Q: What chemical problem does this site on flavodoxin from Bacteroidales pose?

A: It is mostly loops, mixing nonpolar side chains with histidines, exposed backbone and acidic residues. A binder has to cover the greasy parts while giving the polar groups partners to replace water. All structures and binding effects here are computed predictions, not laboratory measurements.

Q: The target sequence is: MKKIGIFYGSTTGTTLEVAQEIAKCLDVKPEDVHDVASVSPSSVAGYDMVILGASTWGAGDLQEDMATFIDGLQALDLENKEVAIFGCGDESMSDTFCNSVGEIYHRLHDTHAMFIAPFNNDGYNYQHSDSNVHGLIVGLCIDNVNHPEMTSDRVKKWCDVIKEEIV
The starting binder, our first template, is: MSLLEEFENAGSREEKRKVVRKMFKYLLNNIPPDDDDDDDSFSSDLSDEEFLEDASELAEAISKGESYKELLGKYASLYYYLYR

A model of the two together, with the target as the first chain:
Amino acid sequence: MKKIGIFYGSTTGTTLEVAQEIAKCLDVKPEDVHDVASVSPSSVAGYDMVILGASTWGAGDLQEDMATFIDGLQALDLENKEVAIFGCGDESMSDTFCNSVGEIYHRLHDTHAMFIAPFNNDGYNYQHSDSNVHGLIVGLCIDNVNHPEMTSDRVKKWCDVIKEEIV
Amino acid sequence: MSLLEEFENAGSREEKRKVVRKMFKYLLNNIPPDDDDDDDSFSSDLSDEEFLEDASELAEAISKGESYKELLGKYASLYYYLYR
């Protein structure tokens, strides 16, 4: 059985709410849901799979606590760890929707982490997202600002993808 | 065993779908770091027959060492078929 840790960077609490829904769907205990502002990047060592999530701010910027956490993770060798990514955004910021998802993927690419669980953005309306890597959206994008009614179903379905892809 | 051999040996639709999941896990994690002017995203509704044909083509392309960036762009619809 793989041990899962959820690590989130949240400024206004929206990303925490999504992290808690994911934890519920995957039966992840509260002690394994971490605010990245309160733990060190080395904390990932205790998990077989890590779920990373952050909001997108400003002109597409990664939430600052997660950006600091990722700086620490980039220096690690994450071989043998599966990584799934989620992010929160606002489709009316249409050129940078959930860019945090793409940024996390790209910044951790050289760590040898095994990324899993691409997902769709069906139902959202935006012009560009860095989460789309060559036609594949590399994680879960959530817009609680404009589409709060879509969130629970999307999280549930994404967790089903994770369950299929965990080896 | 190669992904092509796994796909060909899979005896059921569910087993073939599992191999396609492995293909995308492989592609997603072996993209060269050079990122560029990407744009090749497209989505199409696949029939069950088109899924199997495209999955076989993808498995062959991977075995030949074709560009993973181009394969993701060309075959992304296979991934979304798995979870539709």
Each design alters the template, meaning the best binder so far. What happens with the swap L28D?

A: Binder L28, in helix 2, lies against the target's Y105, F115, P118 and V138, and its backbone hydrogen-bonds to Y105. The design comes out far behind in the prediction. No reliable binding arrangement emerges, probably because burying a charge among nonpolar groups is costly.

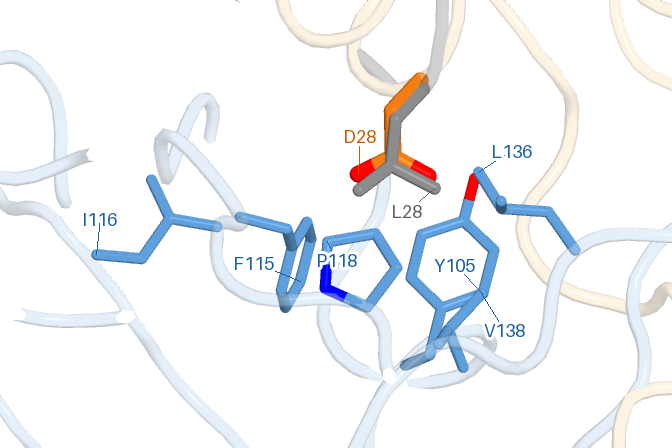
L28D is overlaid on the earlier pose near Y105, F115 and P118, with the old side chain gray, the new one orange and target residues blue. The close-ups each come from a single predicted structure, whose polar contacts are dashed; the text follows the consensus of the predictions, so the two can differ.

Q: What about Y83L?

A: Binder Y83, in helix 4, touches the target's V161 and E164 and hydrogen-bonds to E165. The swap is predicted to bind more tightly, so it enters the template. Leucine settles against the target's F119 and N120, while binder R21 switches its salt bridge from E164 to E165. A smaller side chain may fit this end of the helix more easily.

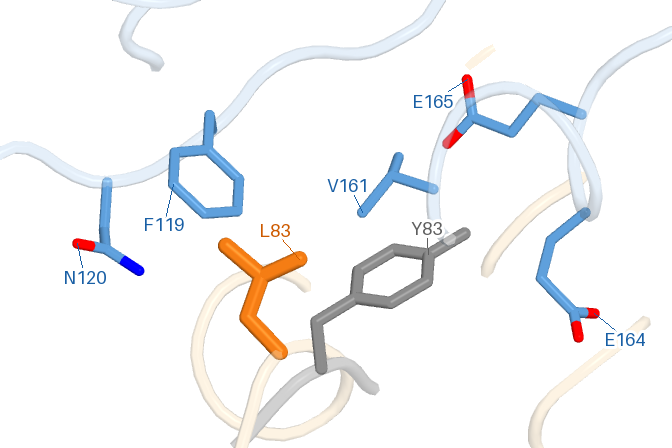
Y83L is shown with target F119, N120, V161, E164 and E165.

Q: How do L72F and G73T fare together?

A: Both sit in helix 4 at the target's H134: L72 touches it, and G73 makes a backbone-to-backbone hydrogen bond with it. The pair underperforms in silico. F72 also reaches the target's V133 and L136, and T73 bonds to the H134 backbone, but the original backbone pairing is gone. Either swap could be responsible.

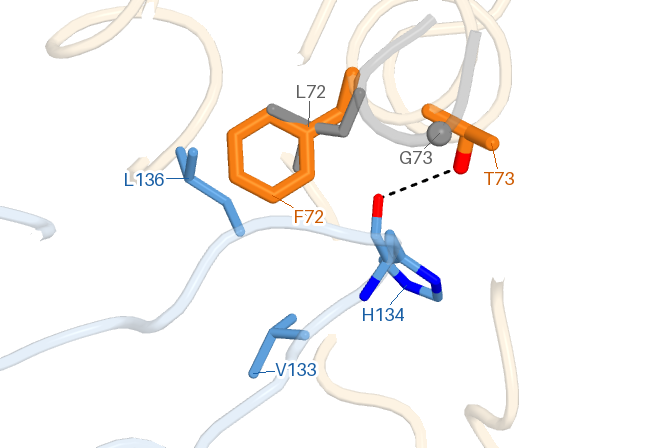
L72F and G73T appear beside target V133, H134 and L136.

Q: And L72F alone?

A: It replaces the same leucine resting on the target's H134. The predicted effect is strongly negative. The ring again touches V133, H134 and L136, so broader contact does not ensure a better fit; it may crowd this loop. The comparison suggests that T73 softens the damage.

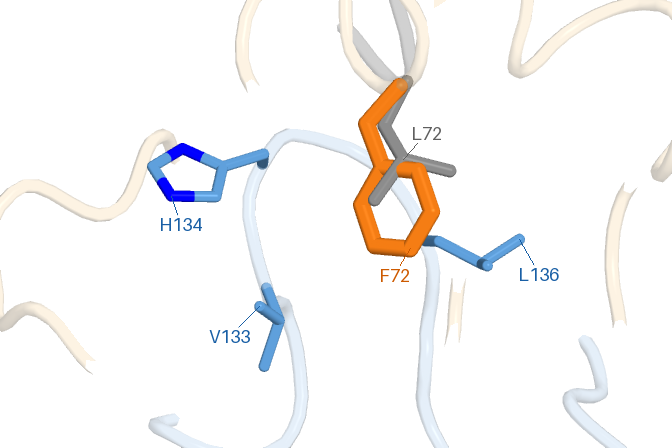
L72F is drawn with target V133, H134 and L136.

Q: What does D38E do?

A: Binder D38 sits in an acidic loop and has no consistent target contact in this template. Predicted binding is essentially unchanged, and the template stays. The longer glutamate touches and hydrogen-bonds to the target's H128 but also approaches the negatively charged D130, so attraction and repulsion may cancel.

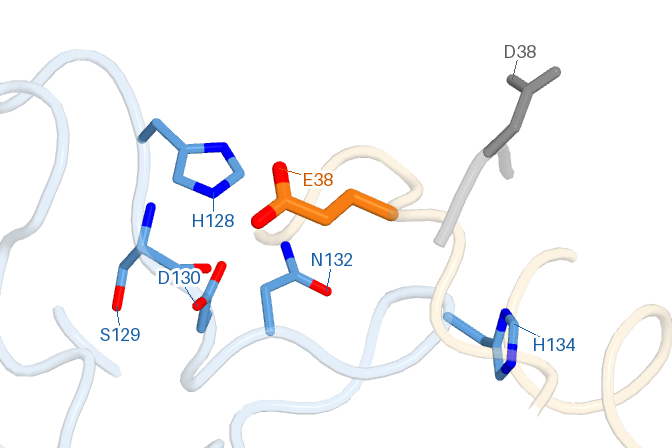
D38E is shown near target H128 and D130, with the old binder overlaid on the new pose.

Q: Suppose R21A, N29Q and Y79F come together?

A: In helix 2, R21 touches the target's E164 and forms a salt bridge with E165, while N29 touches M114 and F115 and bonds to the F115 backbone. In helix 4, Y79 lies on P118 and L136, hydrogen-bonding to E165 and the P118 backbone. The combination is expected to reduce affinity. A21 and F79 reach the target's V167, and Q29 moves to H109 and H112. Losing the salt bridge and the original hydrogen bonds plausibly hurts, though no single swap can be blamed.

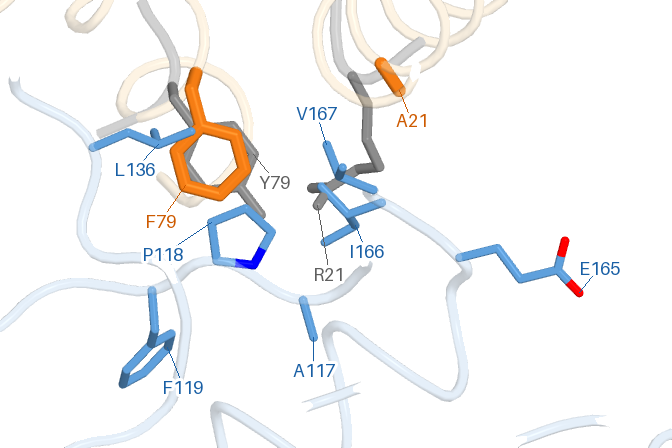
Y79F and R21A appear with target P118, L136, E165 and V167.

Q: What about K69E, L72P and A76D?

A: All lie in helix 4, where K69 and L72 touch the target's H134 and A76 touches G135. This design is predicted to bind more weakly. The binder shifts: E69 stays on H134, P72 moves to L136, and D76 finds no lasting partner. Proline may distort the helix, and the added negative charges may also contribute.

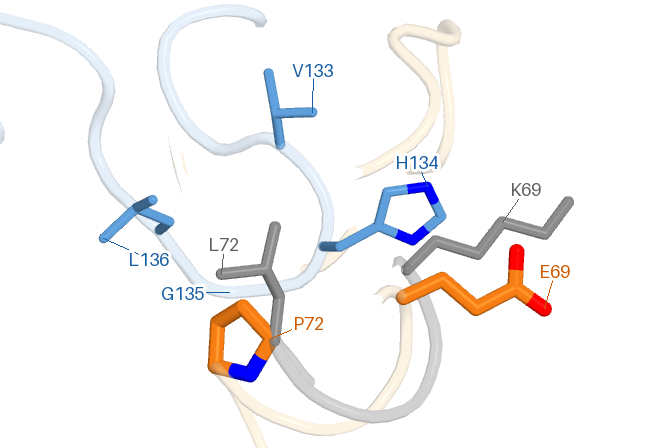
L72P and K69E are shown by target H134, G135 and L136.

Q: How does a design with R21L, P33G and L72Y do?

A: R21 contacts the target's E164 and E165, loop residue P33 rests on H109, and L72 touches H134. The design underperforms badly in silico. In a shifted pose, L21 touches E164 without a salt bridge, G33 leaves H109, and Y72 stays on H134, while binder K69 and G73 lose their hold there. This fits the idea that rings crowd position 72, but the other swaps could matter too.

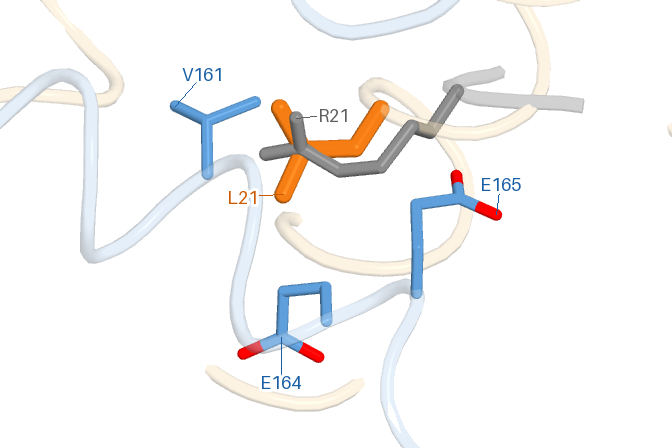
R21L is drawn with target V161, E164 and E165.

Q: What happens with L28I and G73S?

A: L28 occupies the target's patch of Y105, F115, P118 and V138, and G73 pairs with the H134 backbone. Together the swaps come out ahead in the prediction and join the template. I28 keeps F115, P118 and the backbone bond to Y105, and now touches L136; S73 preserves the backbone pairing. Binder K25 takes over the E165 salt bridge from R21. Isoleucine may suit the patch's shape, though neither swap can claim the gain alone.

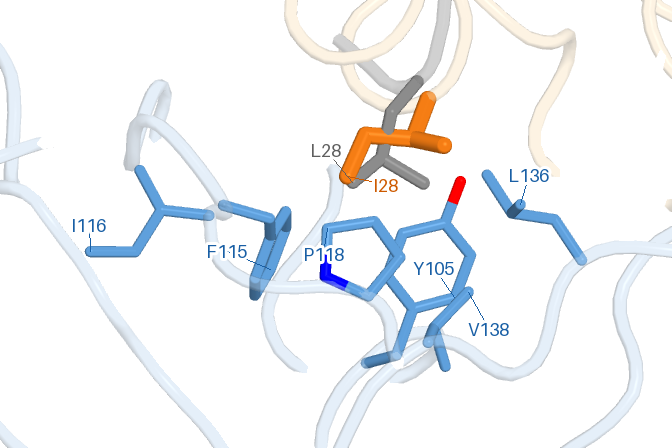
L28I is shown among target Y105, F115, P118, L136 and V138.

Q: And I31V, D40L and L72I?

A: In the binder's loop, I31 touches the target's H134 and bonds through its backbone to H109, while the D40 backbone bonds to N132. L72 touches H134 and L136. The predicted effect is positive, and the template takes all three. Both backbone bonds survive, V31 withdraws from H134, I72 touches only H134, and L40 covers the target's G135 as binder A76 leaves it. Trading a charge for nonpolar cover may help, but the individual effects are unresolved.

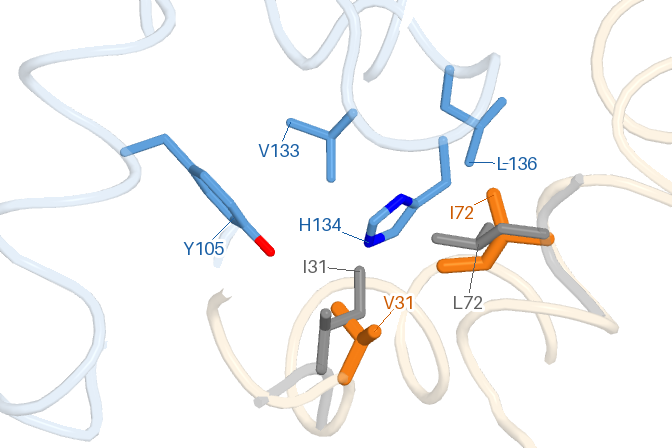
I31V and L72I appear with target Y105, V133, H134 and L136.

Q: What does L83N do?

A: Binder L83 rests against the target's F119 and N120. The design comes out about level in the prediction, so leucine stays. Asparagine touches V161 instead, and binder K25 and Y79 regain hydrogen bonds to E165. Leucine's contacts thus look replaceable, and its earlier advantage may owe more to removing the bulky tyrosine.

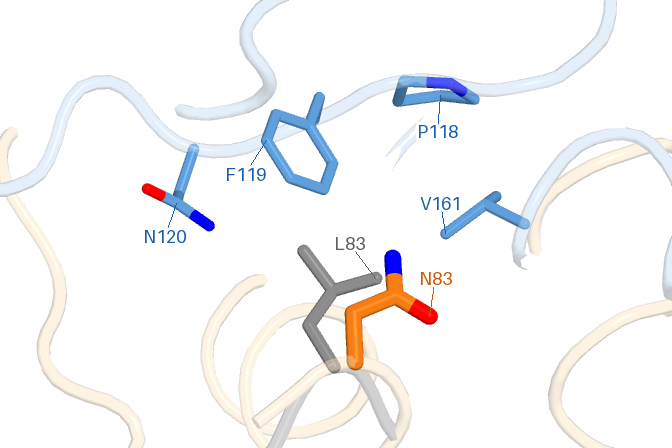
L83N is drawn with target F119, N120 and V161.

Q: What about S2T, D34H and A61G?

A: Neither S2, near the binder's N-terminus, nor A61, in helix 3, holds a target contact, and loop residue D34 only grazes the target's H134. The design comes out behind in the prediction. H34 brushes H106, and T2 and G61 stay clear. Binder F42 gains contacts around the target's N120, while D38 loses contact with H134 and D39 with H128. Loop rearrangement or a helix loosened by glycine could be involved, but the contacts do not settle it.

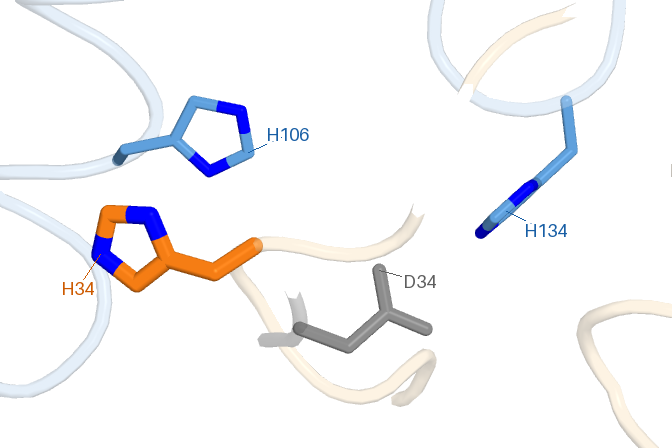
D34H is shown with target H106 and H134.

Q: How does N29M fare?

A: Binder N29 touches the target's M114 and F115 and hydrogen-bonds to the F115 backbone. The swap is expected to reduce affinity. Methionine gives up those contacts, making just a backbone bond to H109. Glutamine also leaves this spot in the earlier design, which suggests that asparagine's short reach and its amide both matter.

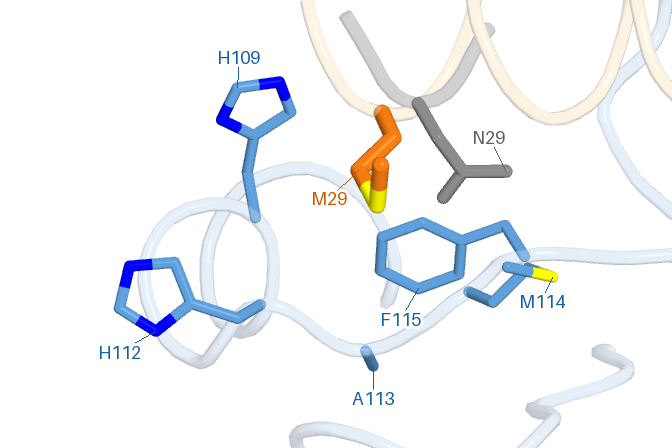
N29M appears beside target H109, M114 and F115.

Q: And D38N?

A: In the current template, binder D38 touches the target's N132 and H134 and hydrogen-bonds to H134, including its backbone. Predicted affinity hardly moves, and the template is kept. N38 retains only its contact with H134, while binder D37 gains a hydrogen bond to H128. Neighbouring loop residues may compensate for one another.

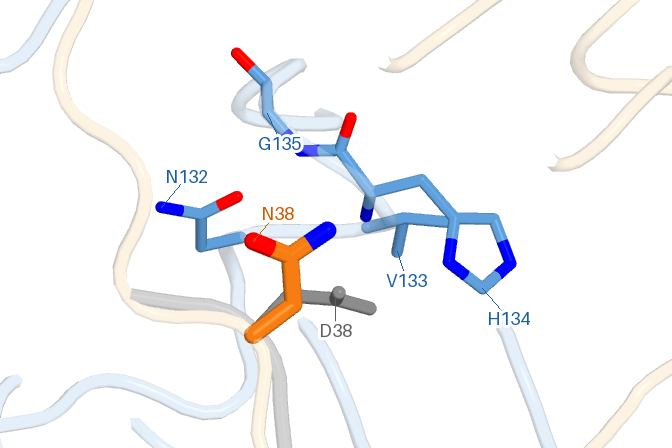
D38N is drawn with target N132, V133, H134 and G135.

Q: What happens with I28N, F42I and Y79Q?

A: I28 contacts the target's F115, P118 and L136, with a backbone bond to Y105. Loop residue F42 touches G135, and Y79 covers P118 and L136 while bonding to the P118 backbone. The design is predicted to bind far more weakly. It has no dependable pose from which to read contacts. Polar amides at 28 and 79 probably strip the nonpolar patch of its cover, although the three swaps cannot be separated.

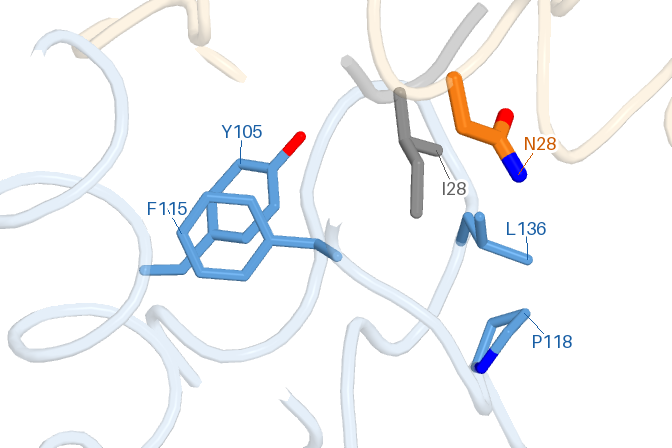
I28N is shown with target Y105, F115, P118 and L136.

Q: Which design is best overall?

A: The template carrying L28I, I31V, D40L, L72I, G73S and Y83L comes out far ahead of the start in the prediction, with a confidently modelled interface. Its sequence is: MSLLEEFENAGSREEKRKVVRKMFKYLINNVPPDDDDDDLSFSSDLSDEEFLEDASELAEAISKGESYKELISKYASLYYYLLR

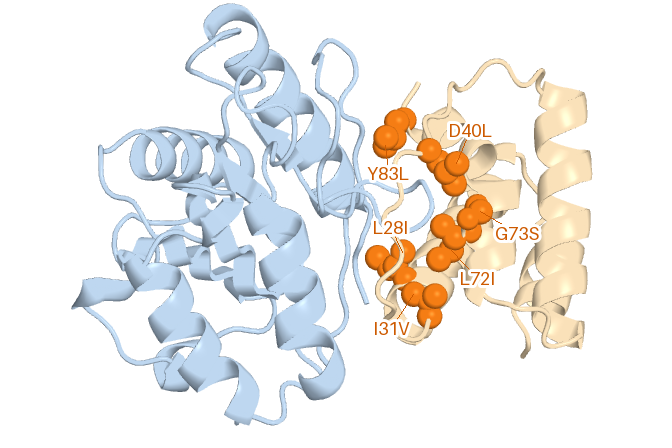
The whole final complex shows the target in pale blue and the binder in pale orange, with side chains changed from the start as orange spheres.

Q: So what does this target want from a binder?

A: The predictions favor nonpolar cover over the target's F115, P118 and L136, supplied by isoleucine or leucine at binder position 28 alongside Y79 and Y80. Hydrogen bonds to the target's backbone surround this core: binder N29 to F115, Y79 to P118, and Y80 to F119, G135 and I137. At the edge, binder R21 and K25 pair with the target's E164 and E82, though their partners vary between designs.

Around the target's H134 and G135, the favored designs have an aliphatic residue at binder position 72 and a small one at 73 that keeps the backbone pairing, with V31 and L40 in the best combination. Position 38 tolerates aspartate, glutamate or asparagine, and 83 does about equally well with leucine or asparagine.

The predictions argue against charge at 28, methionine at 29, and phenylalanine at 72. Evidence from combined swaps also warns against asparagine at 28, glutamine at 29, tyrosine or proline at 72, and replacing R21 or Y79.